The binder covers a long, mostly helical surface of FlgN from Christensenella hongkongensis, where nonpolar side chains lie among charged and polar ones. The starting design is an 86-residue minibinder that lays two helices against this surface. Every structure here is a prediction, and all binding outcomes are inferred from those structures rather than measured.

Target sequence: MVERLVGALDQLSALYEKMLELSTRKNECIVKSDVQAVGDIVKEEWLLLSEIGKAEEERARVVCEIDAGVVAGTENITVQNVIDAAQGEEKKRLSAVVDRLKALIDMQKKLNAESRALIELQLQYVDFMINTFLKEPQVSNIYGNSGIVEETETEHKGIIDNQV

Starting binder sequence: DDDDDDDDDDDDEKIQKVREELARALLQQAQIVELIPESRKLRKAAADMRRSGKSDKSKKDVYRQMRRLKRAVDDFLDNFDDDDDD

Folding the sequences together gives this model.
């Protein structure tokens, strides 16, 4: 029974190792602005995320089977409860696999945050370039006429098109 | 003080949170994939228009598309802050 839980956790760990590799490559592609590659990797990440979901369901099933076989006193047991009840070599193996999975999860959280930050920086740069483009006539008029009121900063906002 | 608490977290909840964060991040990233290349195309078109003296209608069209793109970018940047503190 504990051996089955160790196996399910090993499967999750292997899938998260693959996800870490994918997410690392994605972040490299984000830095390069290789949008096609980022999109392709995101599709692979979605497929792998589905596999992780199935592996998590299997892990949950194994924990429920252990709970059903354990004498009453623990009613919705967790993996930590199984560790606490285990002894000897089974406890060592289970603890090691759980520690490995926790480390992988923490690394994946860091990669998720990095991806978000890299994309946000790219979008902030895009936003800055758009703002600069939309304001160029205003800046030119301000500096060219020293003290002259700028052209309406919204020349295109309220007059030309509200269909945007 | 600190709500990120790895020591007393249920391992099942940690795994579920990472899966949910991944799913949401991937959805956002799939939506953003088209905005960046579209912005490059519009900036190039705008630069070409400034050098070539194209018609006023073409300039108005580029401005309109740039404002639309800015709104889309602003919307995505606001969504990145939906998990920030409050």

Each mutant is made from, and compared with, the current lead, which is initially the starting design. All mutations are in the binder.

## Mutant 1

The first helix receives V to I at position 18 and R to A at position 50. V18 packs against target I105, Q108 and K109, while R50 forms a salt bridge with target E136.

The pair is predicted to be beneficial and is carried forward as the current lead. I18 keeps valine's partners and also reaches target Y16, whereas A50 makes no lasting contact. Better filling by the longer side chain is a plausible reason, although neither mutation is tested alone.

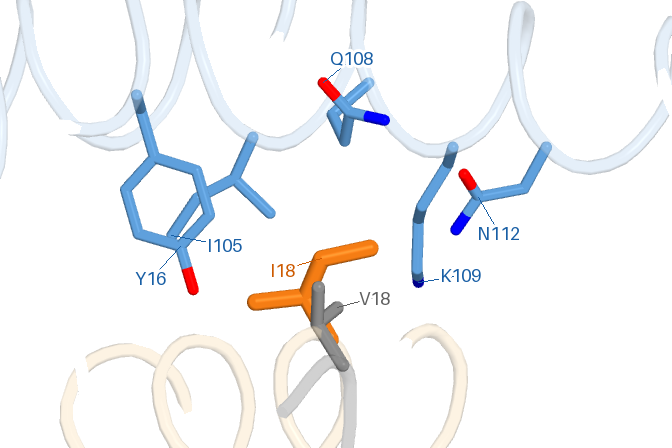
V to I at binder position 18, with the old side chain in gray, the new one in orange and target residues, including Y16, I105 and Q108, in blue. Only one of the repeated predictions is pictured each time, with dashes for its possible hydrogen bonds; some don't hold up in repeat predictions, and the text doesn't count them.

## Mutant 2

L to V at position 26 is combined with A to Q at position 30. L26 rests on target E45 and W46, and A30 only grazes target V42.

The modelled interaction gets weaker. V26 adds target L49, and Q30 packs on target V42 and hydrogen-bonds to W46. However, binder L22 loses target N112, and binder V73 and L77 lose target D127, which may outweigh the local gains.

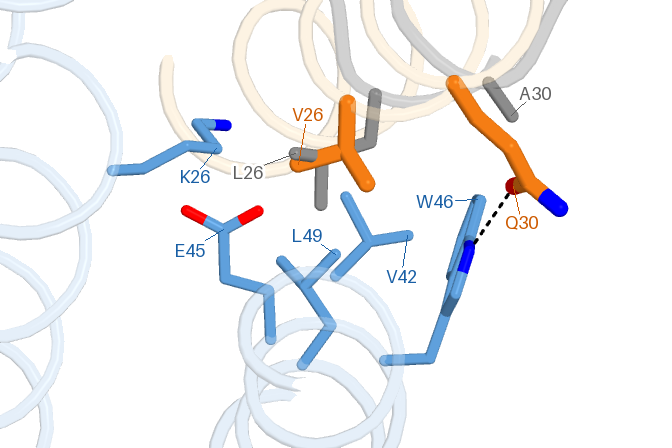
L to V at position 26 and A to Q at position 30, with target V42, E45, W46 and L49.

## Mutant 3

The mutations are D to Y at position 9 and L to M at position 22. D9 scarcely meets target T78, while L22 sits among target M19, L49, Q108 and N112.

Predicted binding is weaker. Y9 reaches target Q80, but M22 keeps only M19 and L49, and some second-helix contacts disappear. Flexible methionine may fit this site less snugly than leucine, though the tyrosine could also contribute.

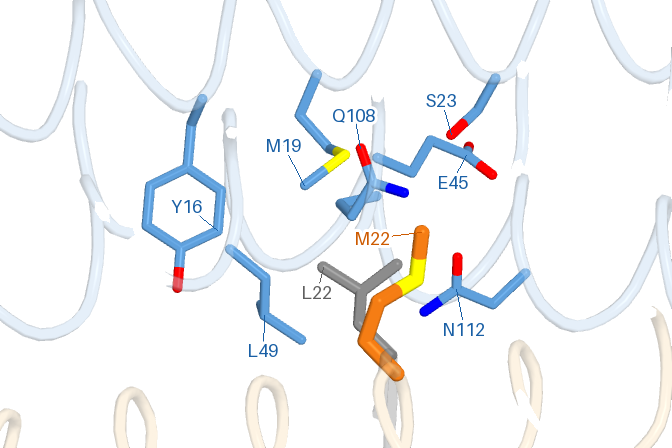
L to M at position 22, with target M19, L49, Q108 and N112.

## Mutant 4

This mutant carries E to R at position 38, M to A at position 66 and F to L at position 80. E38 has no stable partner, and M66 packs on target I130, F133 and L134. F80 lies against target I119, E120 and L123, with a backbone hydrogen bond to R116.

The combination is predicted to be deleterious. The binder shifts, with A66 retaining only L134, L80 just brushing R116, and R38 still unengaged. Shrinking two nonpolar side chains probably leaves the second helix less well seated.

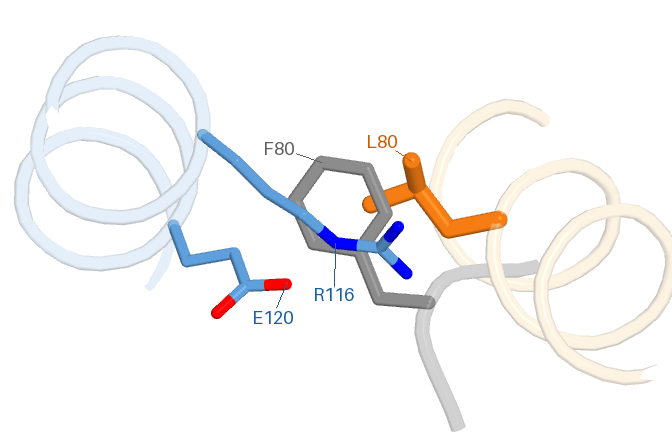
F to L at position 80 near target R116 and E120, with the old binder laid onto the new pose.

## Mutant 5

I to S at position 18 accompanies V to Y at position 73. I18 contacts target Y16, I105, Q108 and K109, and V73 contacts target L123 and D127.

Binding is predicted to weaken. S18 hydrogen-bonds to Y16 but gives up Q108 and K109. Y73 adds target V126, while binder K70 loses its salt bridge to target D127 and its hydrogen bond to N131. Either the reduced packing at position 18 or the extra bulk at 73 could be responsible.

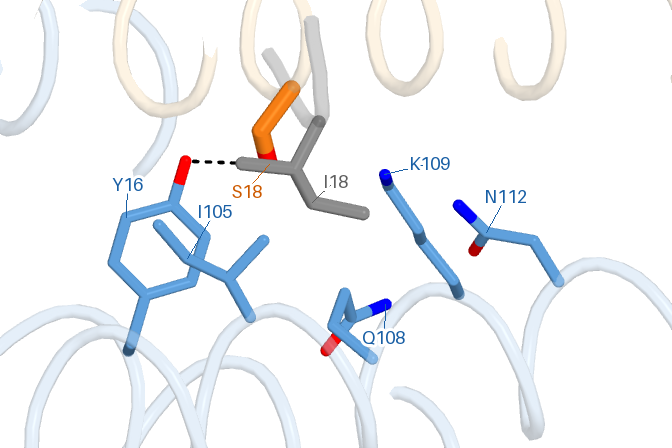
I to S at position 18, with target Y16, I105, Q108 and K109.

## Mutant 6

Two leucines are replaced, by L to H at position 22 and L to E at position 26. L22 packs on target M19, L49, Q108 and N112, and L26 on target E45 and W46.

The modelled interaction gets much weaker, and the binder cannot be placed reliably enough to read new contacts. One likely cost is the partly buried negative charge that E26 would bring next to target E45. The rigid, polar histidine may also fit poorly.

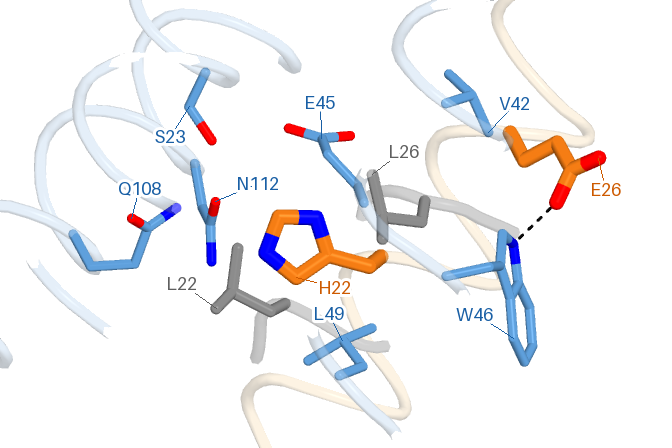
L to H at position 22 and L to E at position 26, with target E45, W46, L49 and Q108.

## Mutant 7

Here the mutations are R to K at position 19, Q to Y at position 29 and L to R at position 77. R19 lies along target L49, I52 and G53, Q29 hydrogen-bonds to target K26, and L77 packs on target L123 and D127.

Predicted binding is far weaker, and no dependable pose emerges. Tyrosine may be too bulky to reproduce the bond to K26, and R77 would bring charge against nonpolar L123, but these effects cannot be separated.

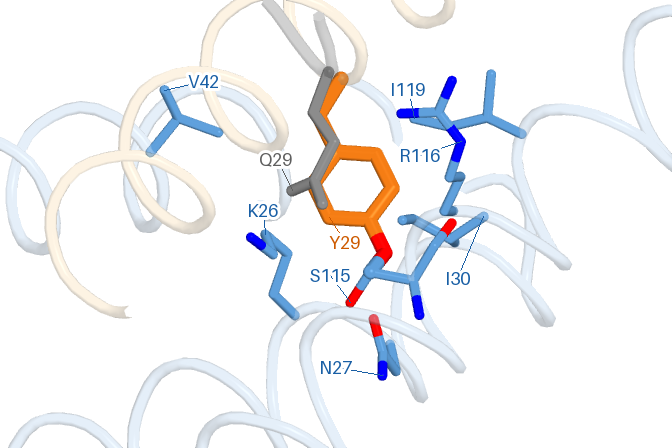
Q to Y at position 29, with target K26, I30 and I119.

## Mutant 8

The first helix takes I to M at position 36, R to A at position 43 and A to S at position 47. I36 touches target V35, R43 touches target M129, and A47 has no regular partner.

Together they are predicted to be deleterious. M36 still meets V35, while neither A43 nor S47 holds a contact. Binder D11, D12 and L77 lose packing elsewhere, but the contacts offer no clear explanation.

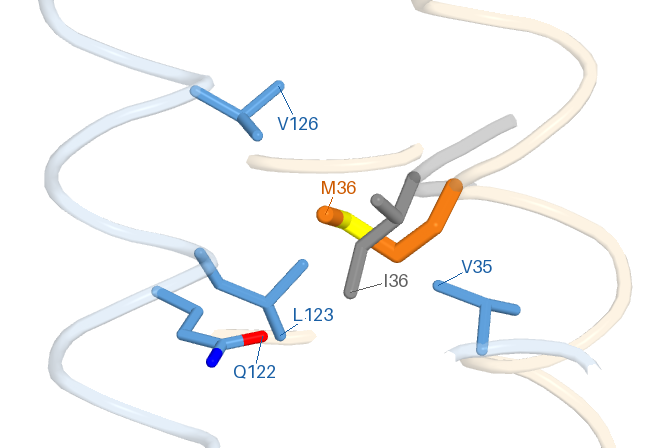
I to M at position 36, with target V35, Q122, L123 and V126.

## Mutant 9

D to P at position 9 comes with Q to L at position 29 and R to T at position 67. D9 is barely in reach of target T78, Q29 hydrogen-bonds to target K26, and R67 packs on target Y143.

The predicted effect is strongly deleterious, leaving the binder's placement uncertain. Leucine cannot hydrogen-bond through its side chain, and proline may disturb the first helix. As in mutant 7, replacing Q29 coincides with a large loss, which suggests that the glutamine matters without proving it.

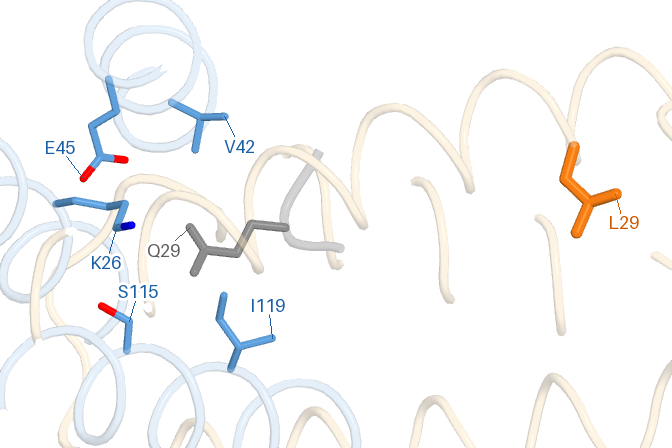
Q to L at position 29 near target K26 and I119, with the mutant laid onto the earlier design's pose.

## Mutant 10

This mutant combines E to D at position 21, I to Y at position 32 and R to A at position 43. E21 grazes target K109, I32 packs on target I119 and L123, and R43 on target M129.

Predicted binding is much stronger, and all three mutations pass into the current lead. Y32 keeps isoleucine's partners, adds target V35, V38 and Q122, and hydrogen-bonds to Q122. D21 only skims target N112, and A43 makes no lasting contact. The tyrosine is the likeliest contributor, since its ring fills nonpolar space while its hydroxyl can serve a polar partner, but it is not tested alone.

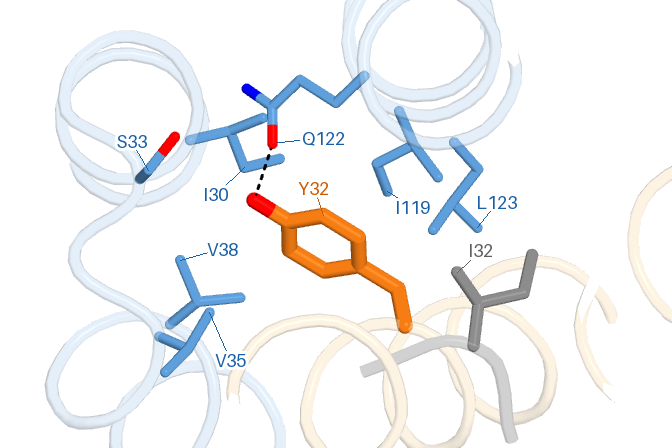
I to Y at position 32, with target V35, V38, I119, Q122 and L123.

## Mutant 11

L to N at position 22 is paired with A to N at position 25. In the current lead, L22 contacts target M19, L49 and Q108, and A25 has no consistent partner.

The pair is predicted to be neutral and is not kept. N22 retains L49 and hydrogen-bonds to target N112, while N25 packs on target N112 and R116. These polar contacts, with a new hydrogen bond from binder D21 to N112, may offset the lost leucine packing.

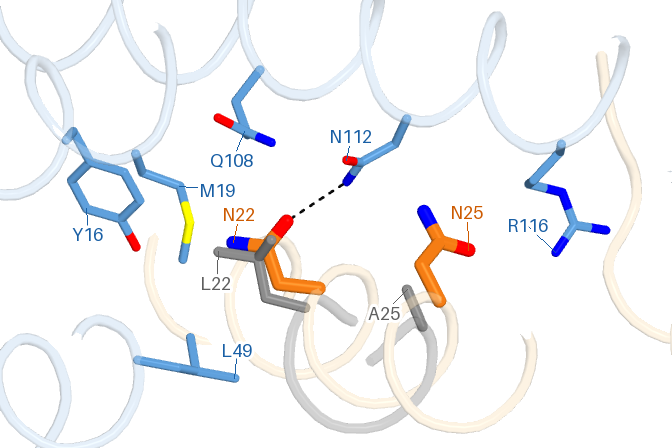
L to N at position 22 and A to N at position 25, with target L49, N112 and R116.

## Mutant 12

D to L at position 11 joins L to N at position 22 and A to N at position 25. D11 forms a salt bridge with target K102; as before, L22 touches target M19, L49 and Q108, and A25 is unengaged.

The modelled interaction is about as strong as before, so the current lead stays. L11 packs on target V79, V98, L101 and K102, and both asparagines hydrogen-bond to target N112. Given the similar result for mutant 11, nonpolar packing at position 11 appears to be an even trade for the salt bridge.

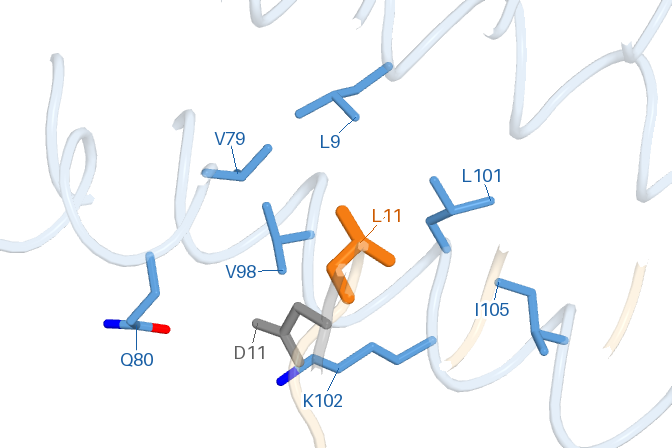
D to L at position 11, with target V79, V98, L101 and K102.

## Mutant 13

Two positive charges are removed by K to M at position 14 and R to Q at position 19. K14 packs on target I105 and forms a salt bridge with D106, while R19 lies on target I52 and G53.

Predicted binding is essentially unchanged, and neither mutation is adopted. M14 contacts target K102 and I105, and Q19 contacts target L49, I52 and E56. Long side chains may preserve enough packing here without the charges.

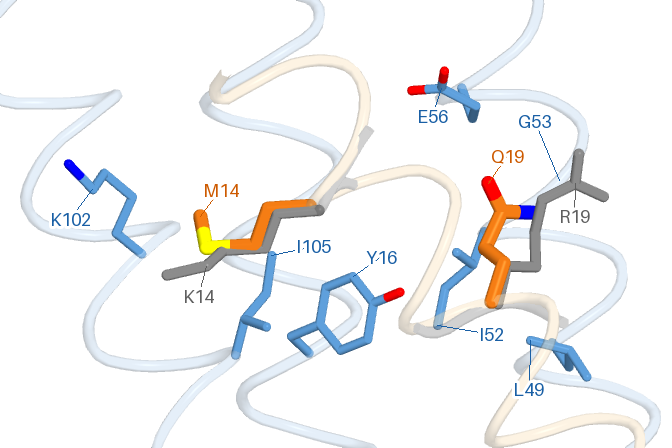
K to M at position 14 and R to Q at position 19, with target L49, I52, E56, K102 and I105.

## Mutant 14

The mutations are L to I at position 22, Y to R at position 63 and K to I at position 70. L22 contacts target M19, L49 and Q108, and Y63 rests on target F133 and L134. K70 packs on target I130, forms a salt bridge with D127 and hydrogen-bonds to N131.

The modelled interaction weakens and the pose shifts. I22 keeps leucine's partners, but R63 has no stable contact and I70 retains only I130. The lost aromatic packing and polar bonds on the second helix are the more likely cause.

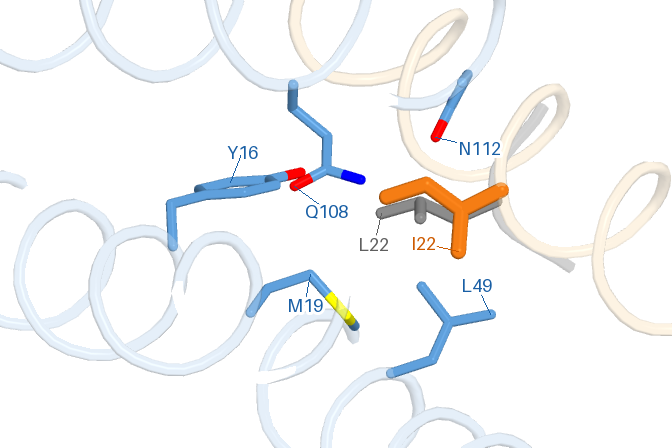
L to I at position 22, with target M19, L49 and Q108.

## Mutant 15

Q to E at position 28 is made alongside A to P at position 50. Q28 lightly touches target R116, and A50 has no steady partner.

These mutations are predicted to be neutral and are left out of the current lead. E28 forms a salt bridge with R116, while P50 stays unengaged. Such a bridge may add little when water competes for both charges.

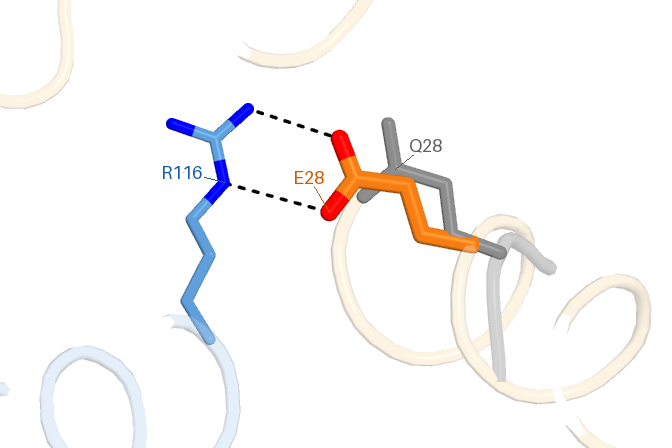
Q to E at position 28, with target R116.

## Mutant 16

M to I at position 49 is combined with R to K at position 51. M49 packs on target F133, and R51 has no persistent contact.

Predicted binding stays about the same, and the current lead is retained. Neither new side chain engages the target consistently, suggesting that the contact between M49 and F133 is dispensable.

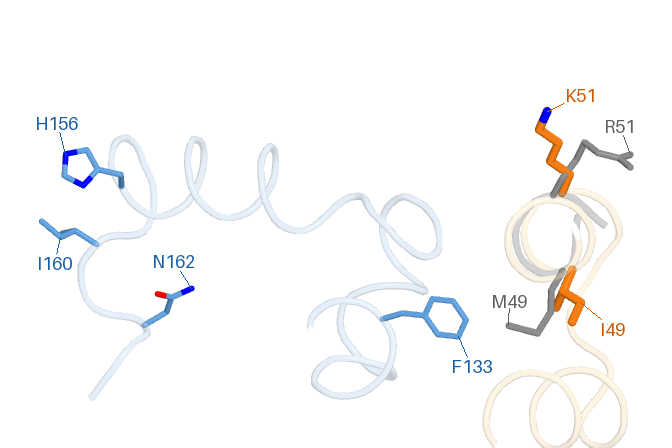
M to I at position 49 and R to K at position 51, with target F133, H156, I160 and N162.

## What this target wants from a binder

The best design is mutant 10, which has a confidently modelled interface and much stronger predicted binding than the start. It carries V to I at position 18, E to D at position 21, I to Y at position 32, R to A at position 43 and R to A at position 50.

Final binder sequence: DDDDDDDDDDDDEKIQKIREDLARALLQQAQYVELIPESRKLAKAAADMARSGKSDKSKKDVYRQMRRLKRAVDDFLDNFDDDDDD

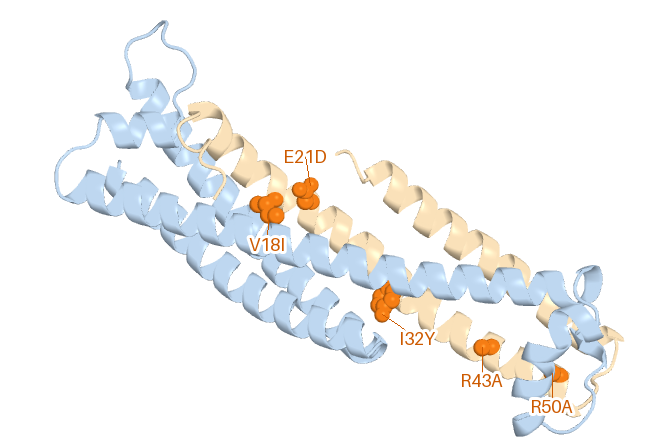
The final complex, with the target in pale blue, the binder in pale orange and side chains that differ from the start as orange spheres.

Because mutations come in groups, preferences at single positions remain inferences. On the binder's first helix, the predictions favor isoleucine at 18 against target Y16 and I105, leucine at 26 against target W46, and glutamine at 29 to bond with target K26. They also favor tyrosine at 32, packed among target V35, V38, I119 and L123 and bonded to Q122. Position 22 suits leucine, although asparagine is tolerated alongside asparagine at 25.

On the second helix, the predictions favor large nonpolar or aromatic side chains at 63 and 66 over target F133 and L134, and at 77 and 80 along target I119 to L123. Between them, lysine at 70 pairs with target D127 and N131, beside a compact valine at 73.

The models disfavor shrinking the packed side chains at 18, 66 and 80, introducing charge at 26, 63 or 77, and replacing binder Q29 or K70. Positions 11, 14, 19, 28 and 49 to 51 appear more permissive, and added contacts at 11 or 28 bring no predicted gain.